# Reading an antibody interface on an alpha/beta hydrolase

The target was an alpha/beta hydrolase from Actinomycetes, possibly a single domain of it, and the binder was an antibody Fv. All structures and binding effects here were predicted from computer models, not measured.

Target sequence: MSWDVYIMRVPQDVEEVEDIPGGWEPPSLGMVGEVREVLVEQLPGIVFDNDGRGEYDGPGFRIGIPLPGNDSEEVEMVALFVHGGGDAAGAALAVTEALGARAIETGNGGWLTAETAAEAFNAWQTYRDRVVRGDEVTDTTEST

Starting heavy and light chains: VH: EVQLVESGGGLVQPGGSLRLSCAASGFSIFVFEIHWVRQAPGKGLEWVGWIKLIAGETDYADSVKGRFTISADTSKNTAYLQMNSLRAEDTAVYYCARGYNGLDYWGQGTLVTVSS VL: DIQMTQSPSSLSASVGDRVTITCRASQDIYDSLAWYQQKPGKAPKLLIYSADDLQSGVPSRFSGSGSGTDFTLTISSLQPEDFATYYCQQDIDSPYTFGQGTKVEIK

Computed backbone of the complex, before any changes:
Amino acid sequence: MSWDVYIMRVPQDVEEVEDIPGGWEPPSLGMVGEVREVLVEQLPGIVFDNDGRGEYDGPGFRIGIPLPGNDSEEVEMVALFVHGGGDAAGAALAVTEALGARAIETGNGGWLTAETAAEAFNAWQTYRDRVVRGDEVTDTTEST
Amino acid sequence: EVQLVESGGGLVQPGGSLRLSCAASGFSIFVFEIHWVRQAPGKGLEWVGWIKLIAGETDYADSVKGRFTISADTSKNTAYLQMNSLRAEDTAVYYCARGYNGLDYWGQGTLVTVSS
Amino acid sequence: DIQMTQSPSSLSASVGDRVTITCRASQDIYDSLAWYQQKPGKAPKLLIYSADDLQSGVPSRFSGSGSGTDFTLTISSLQPEDFATYYCQQDIDSPYTFGQGTKVEIK
């Protein structure tokens, strides 16, 4: 199970994820080669396989990043598939900002922002731990 | 205003094929899940399958797996249910619904009748 | 697959009665349960998500409770417009199965 972060150029005046208009298609983030250069800068030590998929090992987390193998192909979305813990939310936010884009994250289903990133990732880790381990459910409604 | 409108239902013979459409407005089908749910006459709700286009994911109930395919066209904001090798037990009203927190918006449904 | 079993299959009640419908999952689904209302000839309508969260626009007489495998939908004071069939659905794991339904009839 991964924490998913979907990075796209969504206009800043779209307040909530729900407000993304029907029929909207994300504009290009650039060509694969340009996107890879950003990933290499933001995630030092990232490794790409023959199909163009990136793998990054961070402190206490791992990020999988599927990309097309053809450097001249346009990229409309970058997906981060995050496993583990640590400061993965900070890494995801740094990549999002470096691409000049916005991201939707699967912890709370909202925008990934500097204000919410740590809480959103923590919410996902809590859900993952309940599902994977079958551990007891803590029935609190307070968010922290 | 969030709306979903199904179309393409009708009468089809066993072994035939039919494609249903789910036209969405007021939200993006790229971001939200689209579910298909069916209801045979006088029966309960049966989940058929879903698509989460942003994740590139689909899944299906065992009763339809291999026969039904869910797809979408982001530019038309429309999801599709392709039904092949239809059987009498596939006779139902077919709903599409948006998945967010539960299935919070539903279409009106479209009737599919599989009969000789 | 996760089986969802509703109880009772049907009930009759008077306006003003407290109505309780139960839903049991065949395995732990934590709080990943939704409740729907369906009136004849109409699409289902979401009432409750995440076991106990009331959907916007749903009257406060509807409430949900439970976690794990046992869940309850409660209508605190039944109204004439609450005559319908009610379904639970788990949304933790695909296929996202429904209960068989509970028909509520007004006496």
């Amino acid at each position: 199970m991964s924490w998913d972060v979907y990075i796209m150029r969504v206009p800043q005046d779209v307040e909530e994820v729900e407000d993304i208009p029907g029929g909207w298609e994300p504009p290009s983030l650039g060509m694969v080669g340009e996107v890879r250069e950003v990933l290499v800068e933001q995630l030092p030590g990232i490794v790409f396989d023959n199909d163009g998929r990136g793998e990054y090992d961070g402190p206490g987390f791992r990020i999988g990043i599927p990309l097309p193998g053809n450097d001249s192909e346009e990229v409309e979305m970058v997906a981060l598939f995050v496993h583990g813990g640590g400061d993965a939310a900070g890494a995801a936010l740094a990549v999002t900002e470096a691409l000049g884009a916005r991201a939707i994250e699967t912890g709370n289903g909202g925008w990934l922002t500097a204000e919410t990133a740590a809480e959103a990732f923590n919410a996902w880790q809590t859900y993952r731990d309940r599902v994977v381990r079958g551990d007891e459910v803590t029935d609190t409604t307070e968010s922290t | 205003e969030v709306q979903l409108v199904e179309s393409g239902g009708g009468l089809v013979q066993p072994g035939g094929s039919l494609r249903l459409s789910c036209a969405a407005s007021g939200f993006s089908i790229f971001v939200f899940e689209i579910h298909w749910v069916r209801q045979a006459p006088g029966k309960g709700l049966e989940w058929v399958g879903w698509i989460k286009l942003i994740a590139g994911e689909t899944d299906y109930a065992d009763s339809v797996k291999g026969r039904f395919t869910i797809s979408a066209d982001t530019s038309k904001n429309t999801a599709y249910l392709q039904m092949n090798s239809l059987r009498a037990e596939d006779t139902a009203v077919y709903y599409c619904a948006r998945g967010y927190n539960g299935l919070d918006y539903w279409g009106q449904g479209t009737l599919v009748t599989v009969s000789s | 697959d996760i089986q969802m079993t509703q109880s009772p299959s049907s009930l009759s009640a008077s306006v003003g009665d407290r109505v309780t419908i139960t839903c049991r999952a065949s395995q732990d689904i934590y709080d990943s349960l939704a409740w729907y209302q369906q009136k004849p000839g109409k699409a289902p309508k979401l009432l409750i998500y995440s076991a106990d969260d009331l959907q916007s626009g749903v009257p406060s007489r509807f409430s949900g409770s439970g976690s794990g495998t046992d869940f309850t939908l409660t209508i605190s004071s039944l109204q004439p417009e609450d005559f319908a069939t009610y379904y639970c659905q788990q949304d933790i794991d695909s296929p996202y199965t429904f209960g068989q339904g509970t028909k509520v009839e007004i006496k």

Residues are numbered sequentially along each chain, not by an antibody numbering scheme.

The heavy chain made most of the starting contacts. In CDR-H1, heavy Ser28 held target Ile20, heavy Phe30 lay against target Met8 and Met77, and heavy Val31 met target Ile104. Heavy Phe32 and Tyr100 both rested on target Glu18, while heavy Ile54 covered target Tyr6 and Met77. Heavy framework residues Ser75 and Asn77 reached target Glu25 and Gly22, respectively. Light Tyr30 sat against a target helix at Arg130 and Val131.

## Trial 1: heavy position 30

Changing heavy phenylalanine 30 to tryptophan greatly reduced predicted binding. In CDR-H1, the phenylalanine had nestled against target Met8 and Met77, whose flexible, nonpolar side chains suit an aromatic ring. The variant could not be placed reliably, perhaps because the larger indole did not fit.

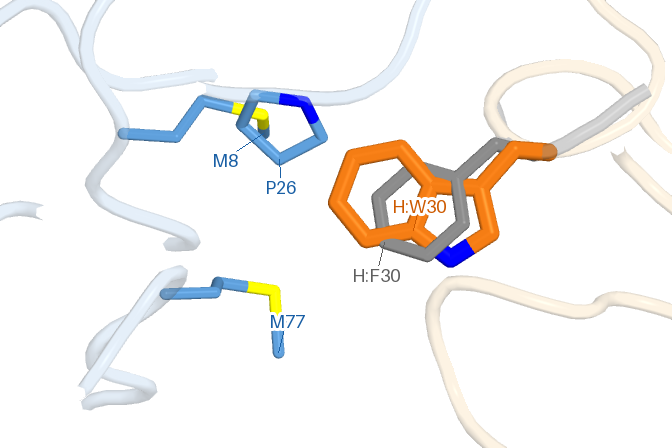
Heavy Phe30 to tryptophan near target Met8, Pro26 and Met77, with the old side chain gray, the new one orange and target residues blue. Throughout, dashed lines are the polar contacts of just the one model drawn; only those that persist from model to model count as bonds in the text.

## Trial 2: heavy positions 27 and 28

With heavy phenylalanine 27 changed to glutamine and heavy serine 28 to aspartate, the design was predicted to bind far worse. Phe27 had only grazed target Glu18 and Ile20 through Gly22, while Ser28 had leaned on target Ile20 and formed a backbone-to-backbone hydrogen bond with it. No dependable pose emerged. Either edit might have distorted CDR-H1.

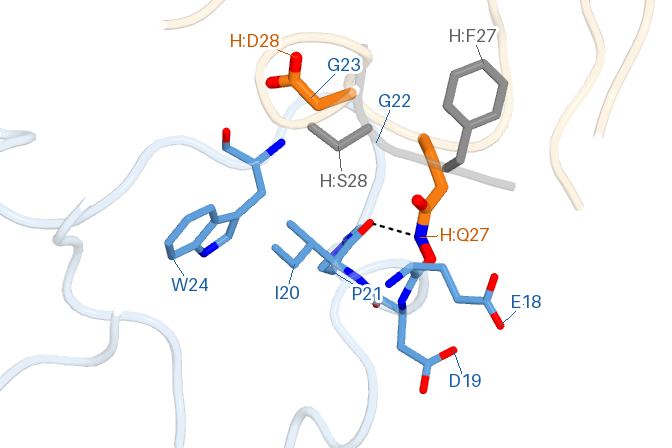
Heavy Phe27 to glutamine and Ser28 to aspartate beside target Glu18 through Trp24.

## Trial 3: heavy positions 32 and 100

Heavy phenylalanine 32 to lysine, together with heavy tyrosine 100 to arginine, made the modelled interaction much weaker. Both rings, from CDR-H1 and CDR-H3, had rested on target Glu18. Positive charges can complement a glutamate, but this variant's placement was uncertain. Losing both rings or crowding like charges together may have been costly.

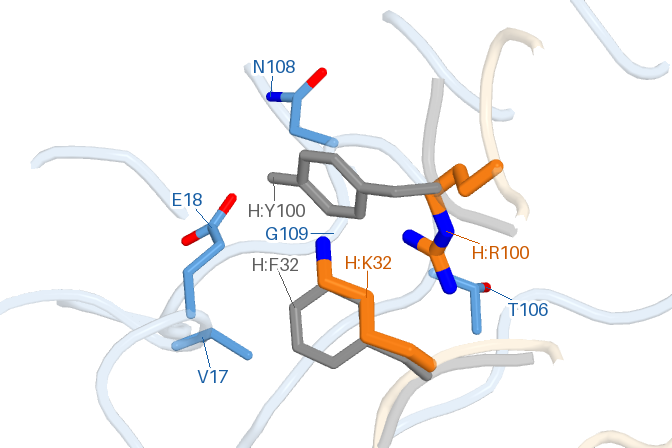
Heavy Phe32 to lysine and Tyr100 to arginine around target Val17 and Glu18.

## Trial 4: light position 30

Light tyrosine 30 to phenylalanine left predicted binding essentially unchanged. The CDR-L1 ring still lay against target Arg130 and Val131, but the hydrogen bond to the Arg130 backbone disappeared. That bond apparently added little, so the tyrosine stayed.

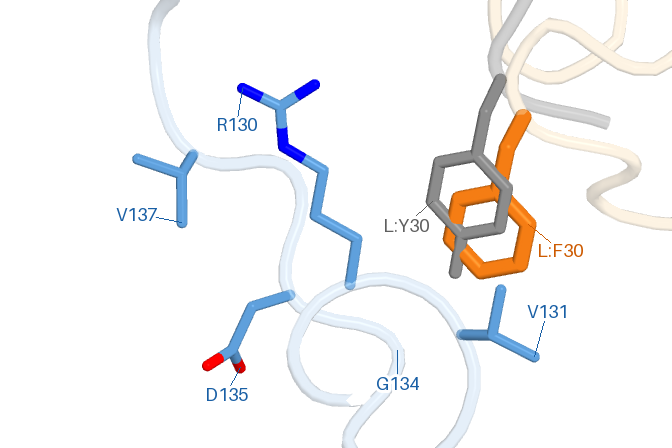
Light Tyr30 to phenylalanine beside target Arg130 and Val131.

## Trial 5: heavy position 28 and light position 30

The pairing of heavy serine 28 to arginine with light tyrosine 30 to arginine underperformed badly in silico. These residues had held target Ile20 and the Arg130 helix, respectively, and the variant had no trustworthy pose. Bulk beside target Ile20 or repulsion from target Arg130 could have been responsible.

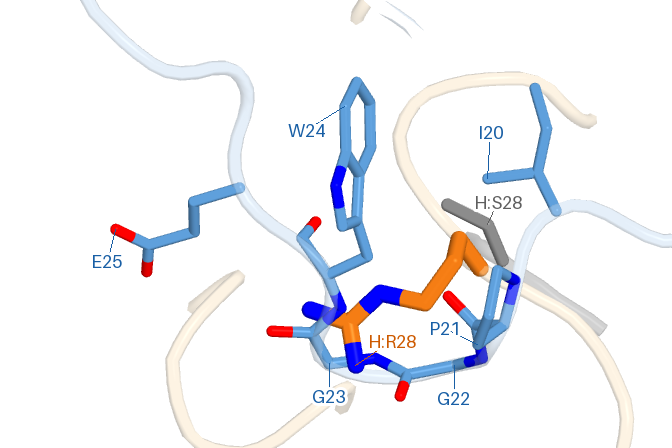
Heavy Ser28 to arginine near target Ile20 through Glu25, with the variant laid onto the earlier design's pose.

## Trial 6: heavy positions 27 and 28

Heavy phenylalanine 27 to glutamate and heavy serine 28 to alanine were together predicted to impair binding severely. It was unclear whether the contacts around target Ile20 survived, since the binder could not be positioned with confidence. Alanine is small, so bulk at position 28 was an unlikely cause. As in trial 2, Phe27 was lost, and its ring may have supported the loop despite hardly touching the target.

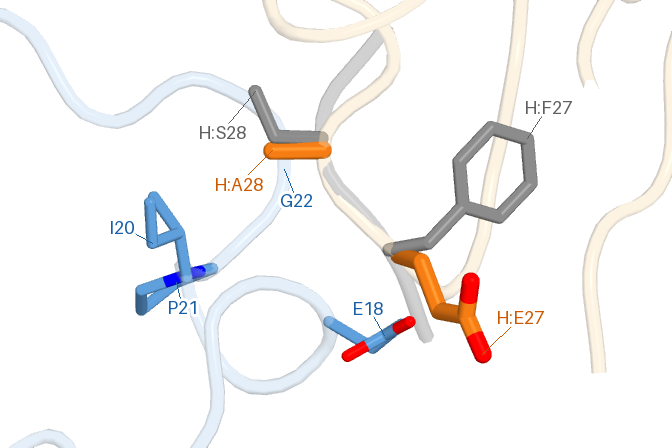
Heavy Phe27 to glutamate and Ser28 to alanine near target Glu18, Ile20, Pro21 and Gly22.

## Trial 7: heavy position 31

When heavy valine 31 was changed to isoleucine, predicted binding fell sharply. The valine, in CDR-H1, had made a hydrophobic contact with Ile104 on a target strand. Isoleucine adds only one carbon, yet no reliable pose was found, suggesting a site with little spare room.

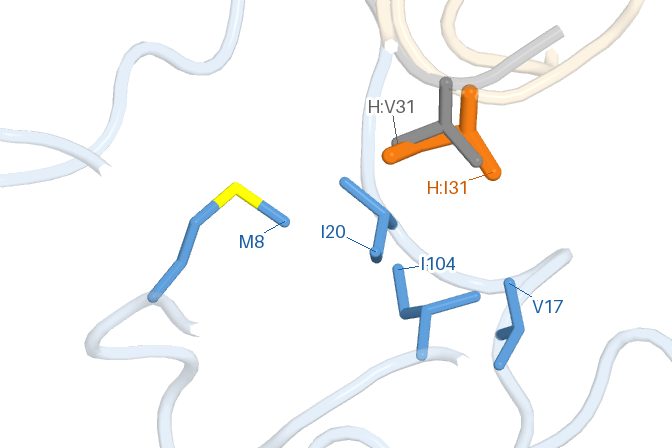
Heavy Val31 to isoleucine among target Met8, Val17, Ile20 and Ile104.

## Trial 8: heavy position 53 and light position 92

Heavy leucine 53 to glutamine, combined with light isoleucine 92 to leucine, improved predicted binding. Position 53, in CDR-H2, had no persistent target contact before or after. Position 92, in CDR-L3, only brushed target Tyr127 and Val131 in both forms. The contacts did not explain the gain. Both edits entered the best design so far.

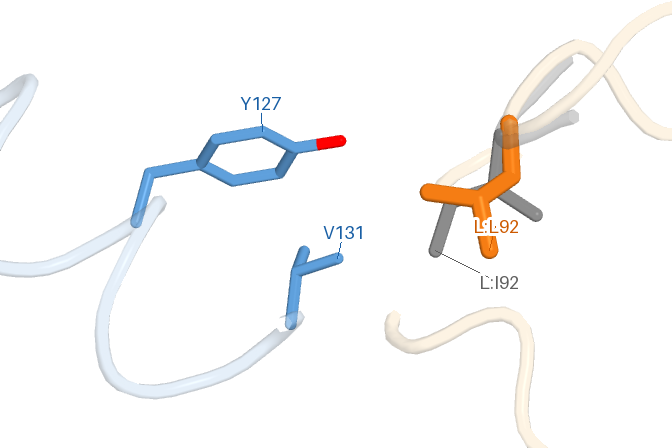
Light Ile92 to leucine near target Tyr127 and Val131.

## Trial 9: heavy positions 28 and 100

A variant carrying heavy serine 28 to tyrosine and heavy tyrosine 100 to lysine was predicted to bind much worse than the best design so far. In that design, Ser28 touched target Ile20, and Tyr100 both rested on and hydrogen-bonded to target Glu18. The new pose was unresolved, leaving open whether the added ring or the lost one was at fault.

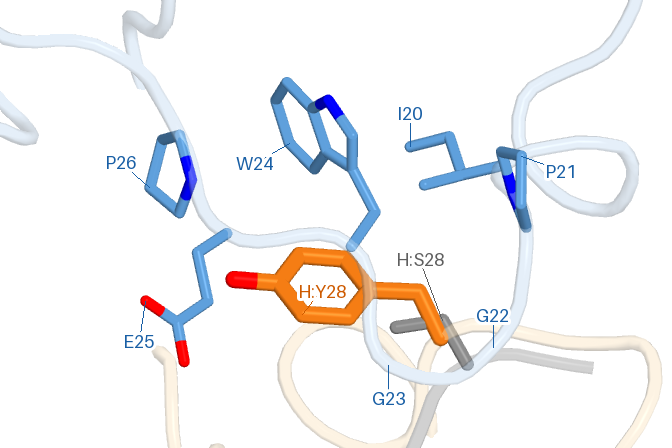
Heavy Ser28 to tyrosine along target Ile20 through Pro26.

## Trial 10: heavy positions 28 and 32

The modelled interaction became far weaker with heavy serine 28 to tyrosine and heavy phenylalanine 32 to tyrosine. The original residues had contacted target Ile20 and Glu18, respectively, and their replacements could not be located reliably. Tyr28 was shared with trial 9, making its bulk a suspect, although it was never tested alone.

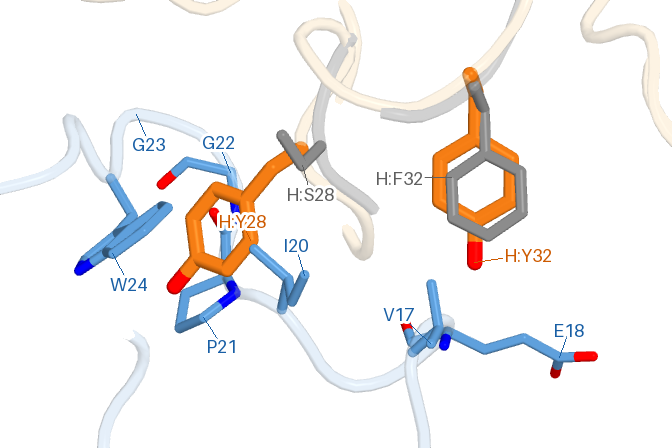
Heavy Ser28 and Phe32 to tyrosine near target Glu18 and Ile20, with the variant laid onto the earlier design's pose.

## Trial 11: light position 32

Light serine 32 to tyrosine outperformed the best design so far in silico. The short CDR-L1 serine had made no lasting target contact, whereas the tyrosine reached target Tyr127. This new aromatic packing probably accounted for the gain. It came even though heavy Tyr100 stopped packing against target Glu18 and heavy Glu57 drew near the like-charged target Asp4. The edit was kept.

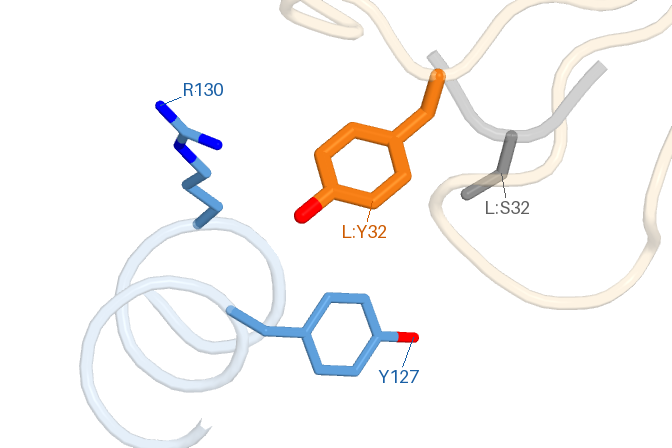
Light Ser32 to tyrosine beside target Tyr127 and Arg130.

## Trial 12: heavy position 54 and light position 93

Predicted binding was reduced by heavy isoleucine 54 to valine plus light aspartate 93 to asparagine. The CDR-H2 valine kept the contact with target Tyr6 and added target Met77, while the CDR-L3 asparagine loosened a contact with target Val131. Elsewhere, the heavy chain gained contacts with target Ile20 and Glu18. The loss at Val131 may have mattered, but the contacts offered no clear explanation.

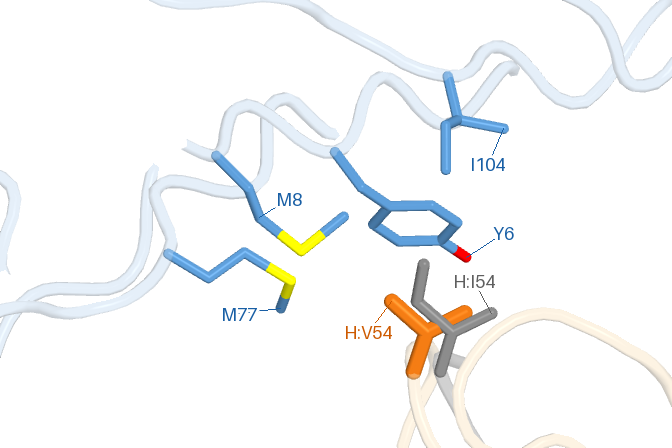
Heavy Ile54 to valine near target Tyr6, Met8, Met77 and Ile104.

## Trial 13: heavy position 30 and light position 92

After heavy phenylalanine 30 to leucine and light leucine 92 to phenylalanine, predicted binding stayed about the same. Heavy position 30 exchanged target Met8 for Trp24, and heavy Val31 picked up target Val17. Light position 92 kept a backbone hydrogen bond with target Tyr127 and extended its packing from Val131 to Tyr127 and Arg130. Broader contact brought no net benefit, and neither edit was retained.

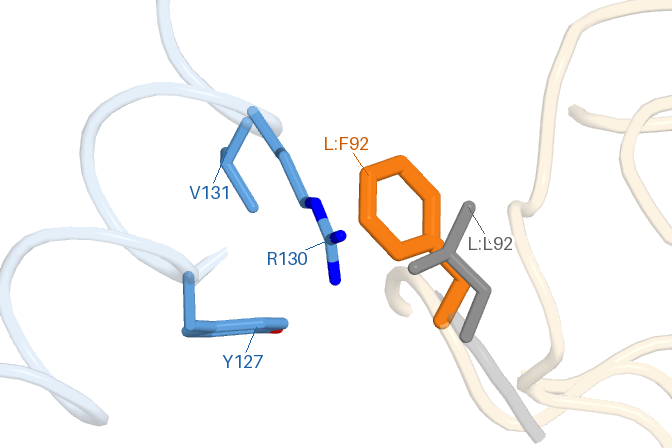
Light Leu92 to phenylalanine against target Tyr127, Arg130 and Val131.

## Trial 14: heavy positions 31 and 54

Changing heavy valine 31 to phenylalanine and heavy isoleucine 54 to tyrosine was predicted to impair binding greatly. The aliphatic side chains had sat against target strand residues Ile104 and Tyr6, respectively, and the rings yielded no credible pose. Crowding at position 31 would agree with trial 7, though Tyr54 could also have contributed.

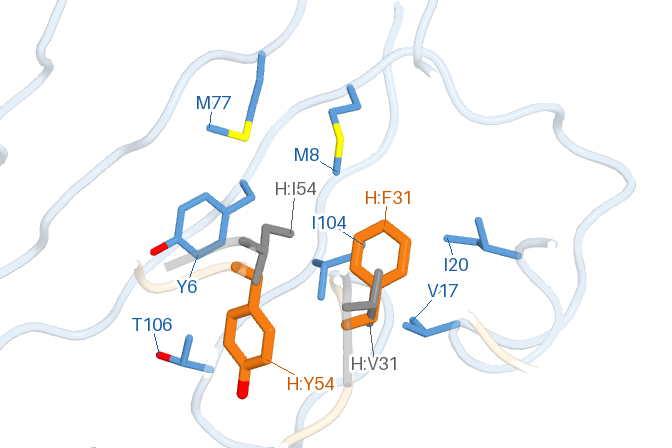
Heavy Val31 to phenylalanine and Ile54 to tyrosine near target Tyr6, Met8, Met77 and Ile104.

## Trial 15: heavy positions 30 and 100

Heavy phenylalanine 30 to leucine and heavy tyrosine 100 to lysine made the modelled interaction stronger. Leu30 again traded target Met8 for Trp24, and Lys100 replaced a hydrogen bond to target Glu18 with a salt bridge. Heavy Val31 gained packing on target Val17, as did heavy Ser75 on target Glu25.

Charge pairing was a plausible source of the gain, though neither edit was isolated. Lysine's acceptance here also pointed toward Tyr28 as the problem in trial 9. Both edits were carried forward.

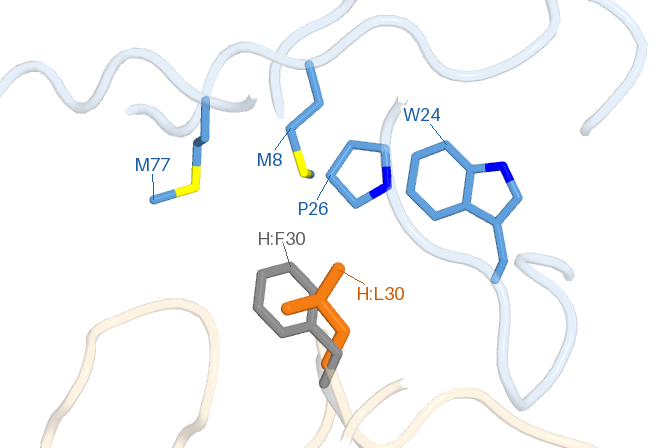
Heavy Phe30 to leucine among target Met8, Trp24, Pro26 and Met77.

## Trial 16: heavy position 32 and light position 95

With heavy phenylalanine 32 to leucine and light proline 95 to arginine, the design was predicted to bind better. Leucine preserved the packing on target Glu18, so a ring was apparently unnecessary there. Light position 95, in CDR-L3, made no sustained target contact in either form. Heavy Ser75 lost its packing on target Glu25, while light Asp93 no longer sat near the like-charged target Asp135. Reduced repulsion may have helped, but neither edit could be credited alone. Both were kept.

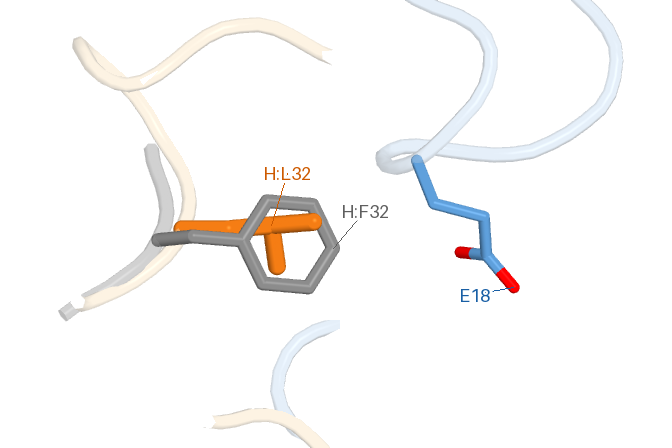
Heavy Phe32 to leucine beside target Glu18.

## The resulting design

The design from trial 16 was the best overall, with a confidently modelled interface and far better predicted binding than the start. It carried heavy Leu30, Leu32, Gln53 and Lys100, and light Tyr32, Leu92 and Arg95.

Final heavy and light chains: VH: EVQLVESGGGLVQPGGSLRLSCAASGFSILVLEIHWVRQAPGKGLEWVGWIKQIAGETDYADSVKGRFTISADTSKNTAYLQMNSLRAEDTAVYYCARGKNGLDYWGQGTLVTVSS VL: DIQMTQSPSSLSASVGDRVTITCRASQDIYDYLAWYQQKPGKAPKLLIYSADDLQSGVPSRFSGSGSGTDFTLTISSLQPEDFATYYCQQDLDSRYTFGQGTKVEIK

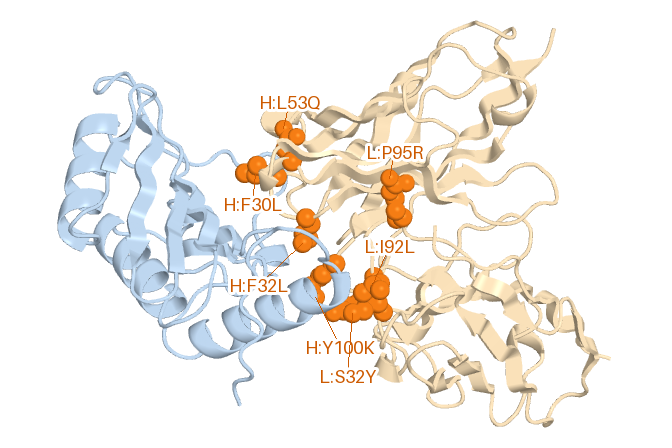
The final complex, with the target pale blue, the binder pale orange and side chains that differ from the start as orange spheres.

## What this target wants from a binder

The predictions favored compact side chains along CDR-H1. Heavy Ser28 held the backbone of target Ile20, heavy Leu30 lay against target Trp24 and Pro26, and heavy Val31 fitted among target Val17, Ile20 and Ile104. Heavy Ile54 covered target Tyr6 and Met77, and heavy Asn77 hydrogen-bonded to the backbone of target Gly23. At target Glu18, the favored arrangement paired a nonpolar neighbor, heavy Leu32, with a positive charge, heavy Lys100.

On the helix carrying target Tyr127 and Arg130, the predictions favored aromatic rings at light positions 32 and 30, with light Leu92 adding a backbone hydrogen bond. Light Tyr32 gave the only gain traceable to a single edit.

The clearest things to avoid were enlarging heavy Phe30 or Val31. Replacing heavy Phe27, Ser28 or Ile54, or making heavy positions 32 and 100 both positive, was also disfavored in the models, although that evidence came only from paired edits.